# Refining a minibinder against an actinomycete ABM domain protein

The target is an ABM domain-containing protein from Actinomycetes, possibly just one domain of it. The binder is a 68-residue miniprotein that faces it with four strands.

Target sequence: MTRVSVKDQYYTLVNIFETSPEHQHRLIDIWQSLGAADERTGLVSVNAHLSHDGNSVISYIQWRDKAAWEGILVDPGRQERFKEVLTFATFDSIHCEVVYTQRNPKLGEPTIEITEQQDVFTVVEVARTRSKSQQDALLAAVTQPNTVLDATPGYVSHSVHRDFEGEAVVSYSQWESEDAYRAFRAAGDAQDAEPSALDDVDVREYTLKIAYITEATTV

Starting binder: EMKVKEYKIKVVVEVGDKTIYITIRIYIVTKDNIIYIVIFMKIIIEDKKTGIRSILYFYTFVPVEEEN

Predicted structure:
């Protein structure tokens, strides 16, 4: 199963595809055809999600390091898949690292897992930042331990990712249900006294459809 | 065996009520005496008044074979 931690230092891609409800499945089909047989050197995991609004797919992909990811630049199979995708979707890719993780202590071990074997409600927040200074300020705020979340019914986990170029901060969170998430947001909206300095924050809700790790990745 | 050179070009253009951010990443990759040129381009069009953004993303891959 996919693990999210600061210690692993994976070269992480958050790939955001914008499409339409009639084409959303075509993206998932690409990863389903690969499945567990996707044994490229240094690929660690692929985790593909459908947005609840039907207009987006996010893949959360872990590479051992940047050099491993660079191997796709000469991969003909990747080229063909990407050409097909661009006929029906737009694509944005955030290259990042995990800088903070938190998991509800009532769930036992602190390791965050992404797995099809868990029925979780996934929320991905993409905050676009215009400089490394702005990114650092946001990171300082969102990487603090959050004891309110630990006491929040239905909270499972969250992880914070830093874009290497200072252009985004990505939060990946898991909830036991949509209702739990909505209740938390409603309570937070009533207490939110800090206006966001950022105008470009995208928060969307997702269902995990595919999660696999590569068995051929060598250590 | 595989050598990668990466170039990043950022351009910001103001046109009327819009700010256009263009990021181009160019990879020149040499592997097994074959040269690959891979270009990613991202264009963000931002409305200055509303902050609303439209994003366009382009990808191209050009294998350049060296024969002899």
């Amino acid at each position: 199963m996919t693990r999210v931690s600061v210690k692993d230092q994976y070269y992480t891609l958050v790939n955001i595809f914008e499409t339409s409800p009639e084409h959303q499945h075509r993206l998932i089909d690409i990863w389903q055809s690969l499945g567990a047989a996707d044994e490229r050197t240094g690929l660690v995991s692929v985790n593909a999600h459908l947005s609840h609004d039907g207009n987006s797919v996010i893949s959360y992909i872990q590479w051992r390091d940047k050099a491993a990811w660079e191997g796709i630049l000469v991969d003909p199979g990747r080229q063909e898949r990407f050409k097909e995708v661009l006929t029906f979707a737009t694509f944005d890719s955030i290259h990042c690292e995990v800088v903070y993780t938190q998991r509800n202590p009532k769930l036992g071990e602190p390791t965050i897992e992404i797995t099809e074997q868990q029925d979780v409600f996934t929320v991905v927040e993409v905050a676009r930042t215009r400089s490394k200074s702005q990114q650092d300020a946001l990171l300082a705020a969102v990487t603090q331990p959050n004891t309110v979340l630990d006491a929040t019914p239905g909270y499972v986990s969250h992880s914070v990712h830093r874009d290497f170029e200072g252009e985004a901060v990505v939060s990946y969170s898991q909830w036991e249900s949509e209702d739990a998430y909505r209740a938390f947001r409603a309570a937070g909206d009533a207490q939110d006294a800090e206006p966001s300095a950022l105008d470009d924050v995208d928060v969307r809700e997702y269902t995990l459809k595919i999660a696999y790790i590569t068995e051929a990745t060598t250590v | 065996e595989m050598k990668v050179k990466e170039y990043k070009i950022k351009v910001v253009v103001e046109v009327g009520d819009k700010t256009i951010y263009i990021t181009i990443r160019i990879y020149i990759v040499t592997k097994d005496n074959i040269i690959y040129i891979v270009i990613f381009m991202k264009i963000i069009i931002e409305d200055k008044k509303t902050g609303i953004r439209s994003i366009l993303y382009f990808y191209t891959f050009v294998p350049v074979e060296e024969e002899n």

The target site includes a hydrophobic helical surface (W69, L73, V74, F82, L86) interspersed with polar K66, E70, Q79 and K83. Nearby lie strand residues T90, F91 and D92 and acidic loop residues E165, E167 and D200. Throughout, residues numbered 66 or above are the target's, and lower numbers are the binder's.

Every structure here is computed, and every verdict on binding comes from a prediction rather than a measurement. Each design applies a few swaps to the incumbent, the best design so far, and is compared with it.

## 1. K10R + K42A

K10R + K42A ranks worse than the starting binder, which stays the incumbent. Originally, K10 in the first strand forms a salt bridge with target E167, and K42 in the third pairs with D92. Arginine keeps its charge while alanine cannot, so losing the D92 pairing is a plausible cost. No reliable binding pose emerges to test that idea.

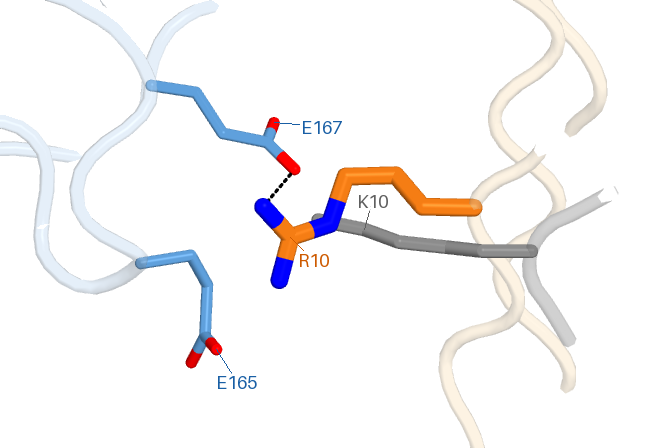
K10R near target E165 and E167, with the old side chain gray, the new one orange and target residues blue. Dashes in these pictures mark polar contacts in a single prediction; the text goes by what most predictions agree on, which may be fewer bonds.

## 2. M2L + Y59F

M2L + Y59F is predicted to boost binding and becomes the incumbent. In the N-terminal loop, M2 lay against target E70, whereas leucine meets hydrophobic V74. On the fourth strand, Y59 touched F82, and phenylalanine adds K83 and L86. Better nonpolar matching may outweigh the loss of the K8–E167 and R53–D200 salt bridges, though neither swap is tested alone.

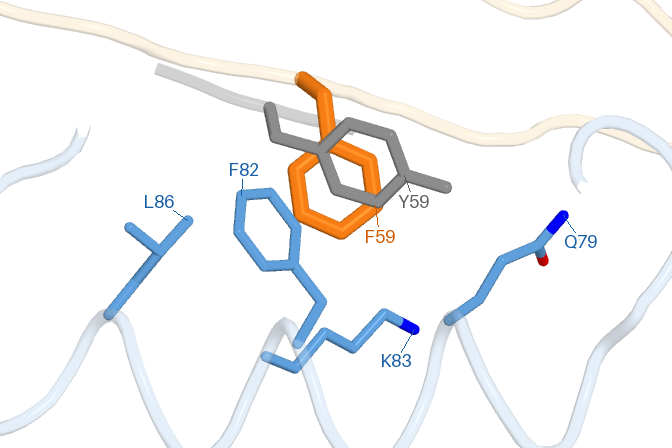
Y59F beside target Q79, F82, K83 and L86.

## 3. Y27L + Y57F

With Y27L + Y57F, the design ranks far worse. Y27, on the second strand, spans target W69 and L73, but leucine reaches only L73. F57 keeps the tyrosine's contacts with F82 and F91. The lost aromatic contact with W69 is the likelier culprit, although K31 also leaves V74 and F59 leaves K83.

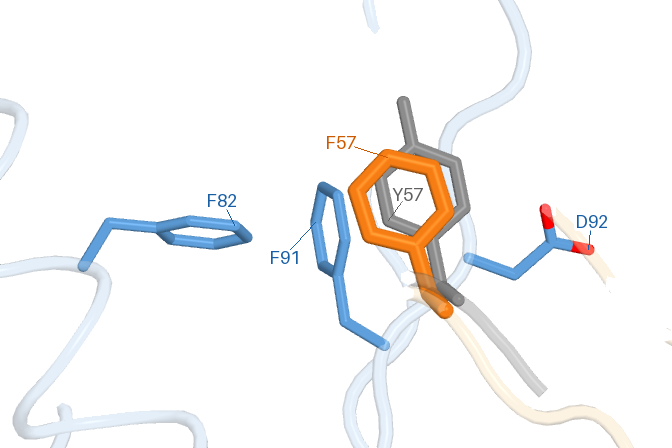
Y57F with target F82, F91 and D92.

## 4. E6Y + V29R

The predicted effect of E6Y + V29R is strongly negative, and the complex cannot be modelled with confidence. In the incumbent, E6 pairs with target K66 and V29 rests on L73 and V74. Tyrosine cannot form that salt bridge, and arginine brings a long, charged chain to a greasy patch. Either could be responsible.

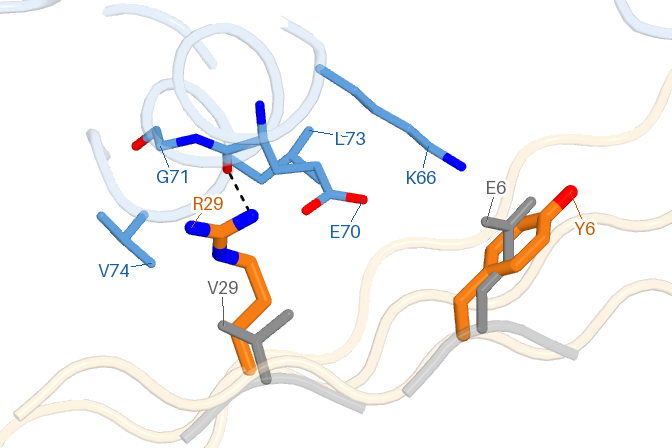
V29R and E6Y near target K66, E70, L73 and V74.

## 5. Y36F + F40L

Y36F + F40L comes out behind in the prediction. Both positions lie on the third strand. F36 still meets target V74, but L40 loses the ring's contact with L73, and K31 slips off V74. Thinner coverage of this hydrophobic pair may explain the decline.

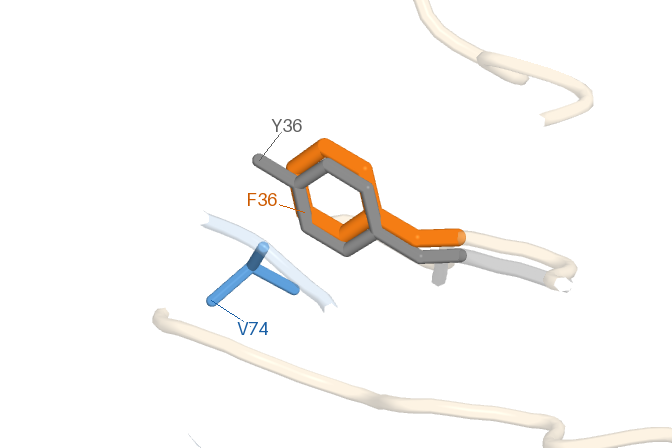
Y36F next to target V74.

## 6. L2H + Y21F + F61W

L2H + Y21F + F61W is predicted to bind more weakly. H2 trades target V74 for E70 and a hydrogen bond to the A67 backbone. W61 keeps the Q79 contact and hydrogen bonds to both Q79 and the L73 backbone, while position 21 has no stable target contact either way. The new bonds may not repay the lost hydrophobic contact and the cost of stripping water from polar groups.

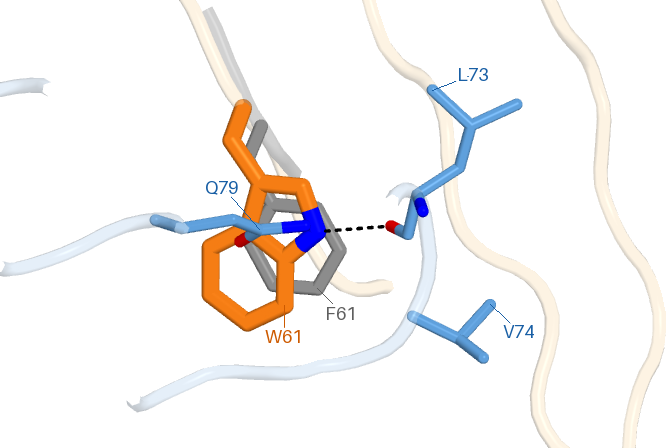
F61W among target L73, V74 and Q79.

## 7. K8M + Y36Q + F61L

K8M + Y36Q + F61L ranks about level, so the incumbent stays. Methionine replaces the salt bridge to target E165 with simple contact, Q36 only grazes the V74 region that tyrosine covered, and L61 still meets Q79. These peripheral positions seem tolerant, unless gains and losses cancel.

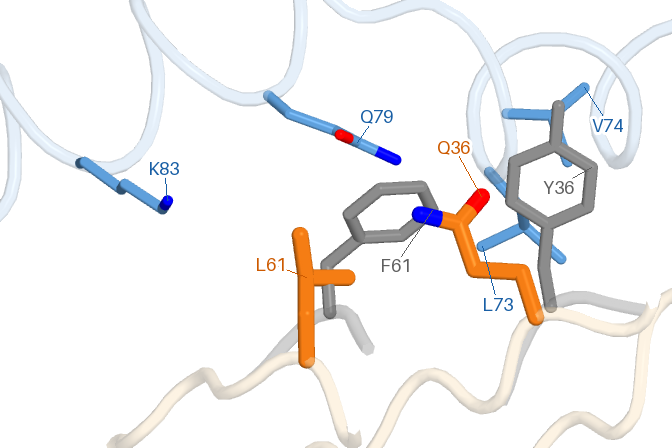
F61L and Y36Q near target L73, V74, Q79 and K83.

## 8. R53D + F61W

R53D + F61W leaves predicted binding essentially unchanged. Reversing the charge at position 53 exchanges one like-charge neighbor, target R130, for another, D202. W61 lies against P76 as well as Q79, and Y21 gains contact with R130. The unchanged result suggests that tryptophan was not the sole problem in design 6.

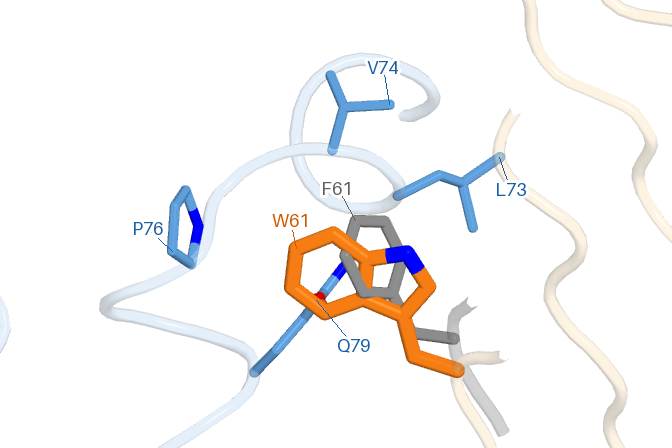
F61W with target L73, V74, P76 and Q79.

## 9. V4N + Y27F

V4N + Y27F falls far behind in the prediction and yields no trustworthy pose. In the incumbent, V4 sits against target E70 and Y27 against W69 and L73. Asparagine favors strands less than valine does, and phenylalanine lacks tyrosine's hydroxyl. Both designs that replace Y27 fare badly, but each carries another swap.

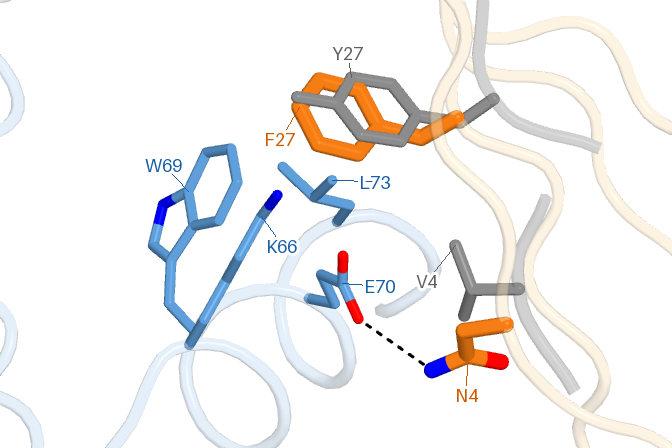
Y27F and V4N near target K66, W69, E70 and L73.

## 10. V38N + M41E

V38N + M41E is predicted to bind more tightly and takes over as incumbent. On the third strand, V38 simply rested against target L73. Asparagine keeps that contact and hydrogen bonds to the L73 backbone and to Q79, while F59 loses L86. A small amide seems well suited to these polar partners. Position 41 makes no lasting target contact before or after, though it could contribute indirectly.

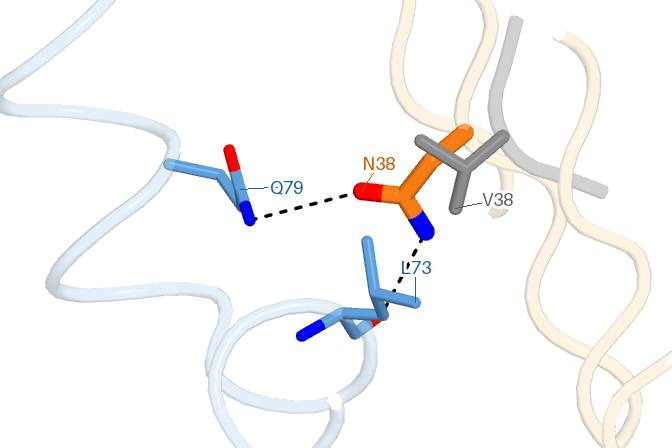
V38N beside target L73 and Q79.

## 11. K8Y + R25Y + Y57F

For K8Y + R25Y + Y57F, the predicted effect is neutral. K8 and R25 give up salt bridges to target E165, and the tyrosines only brush the acidic loop. F57 adds L86 to its F82 and F91 contacts, possibly compensating. This tolerance of Y57F strengthens the suspicion that Y27L hurt design 3.

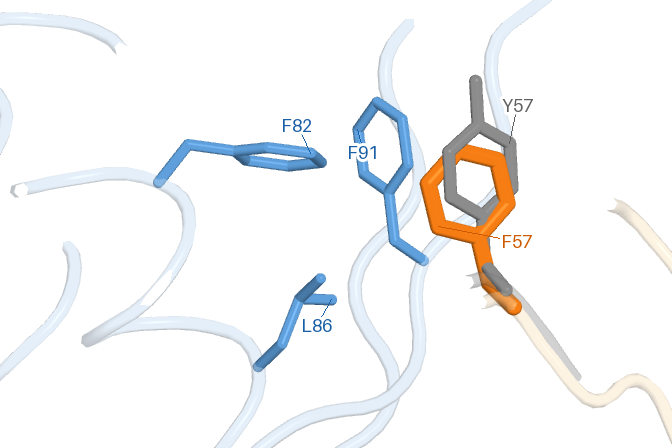
Y57F with target F82, L86 and F91.

## 12. K31N + F59V + F61L

K31N + F59V + F61L is predicted to diminish binding. All three side chains shrink. N31 scarcely reaches target V74, L61 keeps Q79 but loses P76, and V59 retains only F82 where the ring also covered Q79 and K83. Since design 7 tolerated F61L, the other swaps are the stronger suspects.

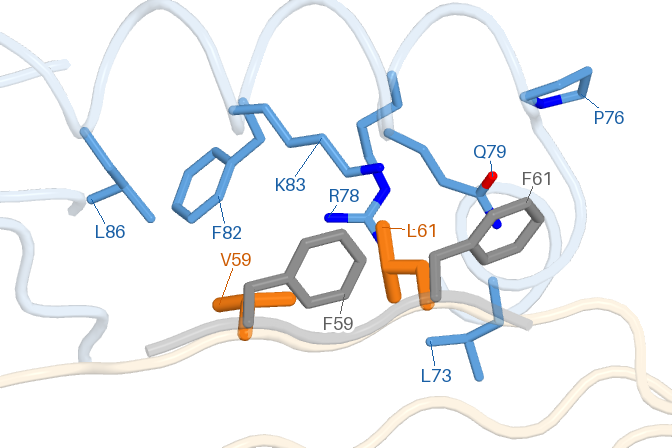
F59V and F61L near target P76, Q79, F82 and K83.

## 13. N38F + E65D

N38F + E65D ranks far worse, with no dependable model of the complex. Phenylalanine cannot make the hydrogen bonds from N38 to target L73 and Q79, and its bulk may crowd the helix. E65 has no regular target contact, so position 38 is the likelier cause.

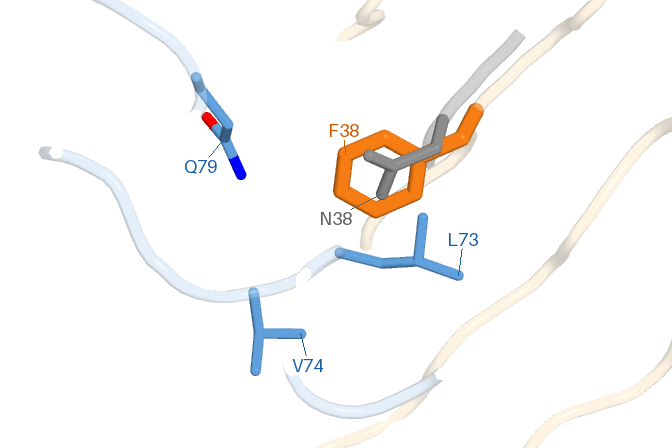
N38F near target L73, V74 and Q79.

## 14. N38I + F59L

The prediction puts N38I + F59L far behind. I38 touches target L73 but loses the hydrogen bonds, and L59 holds only F82. Y57 shifts from F82 to D92 and K31 leaves V74, while K42 gains a salt bridge to E167. Together with designs 12 and 13, this suggests that both the amide at 38 and the ring at 59 matter.

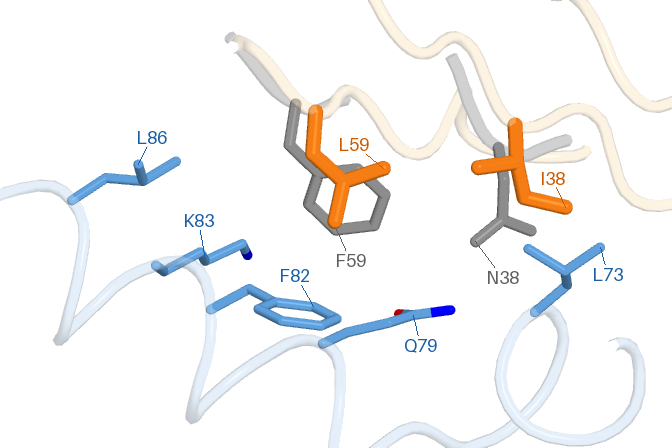
F59L and N38I with target L73, Q79, F82 and K83.

## 15. K31Y + Y57N + P63Q

K31Y + Y57N + P63Q comes out ahead in the prediction and becomes the incumbent. Y57 lay against target F82 and F91. The smaller asparagine meets L86, T90 and F91 and hydrogen bonds to the F91 backbone. Nearby I55 gains T90, and K8 regains E167, although E46 loses its salt bridge to R130. Y31 only skims V74, and Q63 only skims P76. A closer fit to the target strand is a plausible explanation, but no swap is isolated.

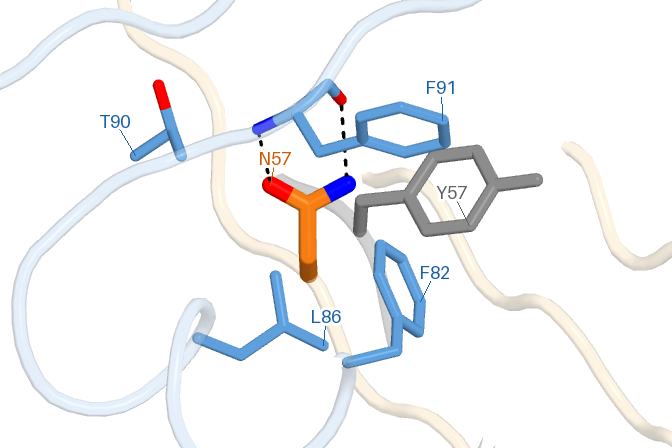
Y57N among target F82, L86, T90 and F91.

## 16. E1G + F40L + R53K

E1G + F40L + R53K ranks about the same, and the incumbent holds. Position 1 stays clear of the target, and K53 gives up arginine's salt bridge to D200. L40 loses L73 but keeps F82 and gains F91, while V4 picks up L73. These replacement contacts may explain why F40L is tolerated here, although design 5, which also carried it, ranked worse.

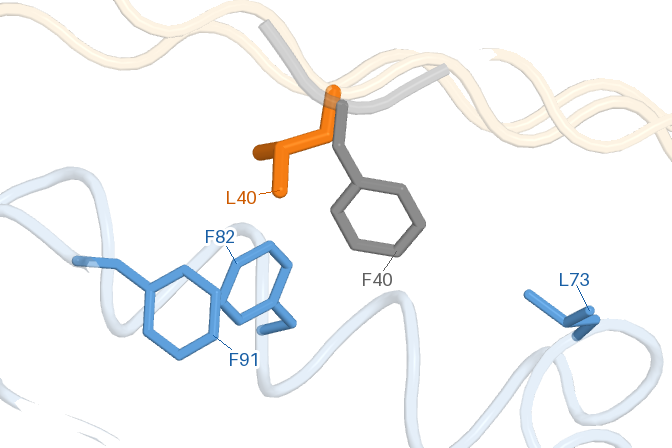
F40L with target L73, F82 and F91.

## The resulting binder

The overall best is design 15, which carries M2L + K31Y + V38N + M41E + Y57N + Y59F + P63Q. It ranks far better than the start, and its interface is predicted with confidence.

Final binder: ELKVKEYKIKVVVEVGDKTIYITIRIYIVTYDNIIYINIFEKIIIEDKKTGIRSILNFFTFVQVEEEN

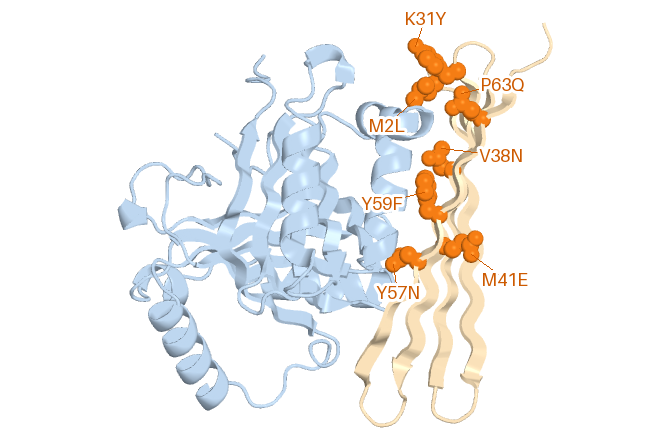
The final complex, with the target pale blue, the binder pale orange and side chains that differ from the start as orange spheres.

## What this target wants

The predictions favor hydrophobic coverage of the target's helices. Binder Y27 covers W69 and L73, L2 and V29 meet V74, and F59 spans Q79, F82 and K83. Within that surface they favor small amides that reach the target backbone: N38 at L73, with a further bond to Q79, and N57 at F91.

Around the edge, designs that break the E6–K66 or K42–D92 salt bridge rank worse, while positions 8, 25, 53 and 61 appear more forgiving. Because swaps always come in groups, these preferences remain inferences. They argue against replacing Y27, placing arginine at 29, exchanging N38 for a large hydrophobic residue, or shrinking the ring at 59.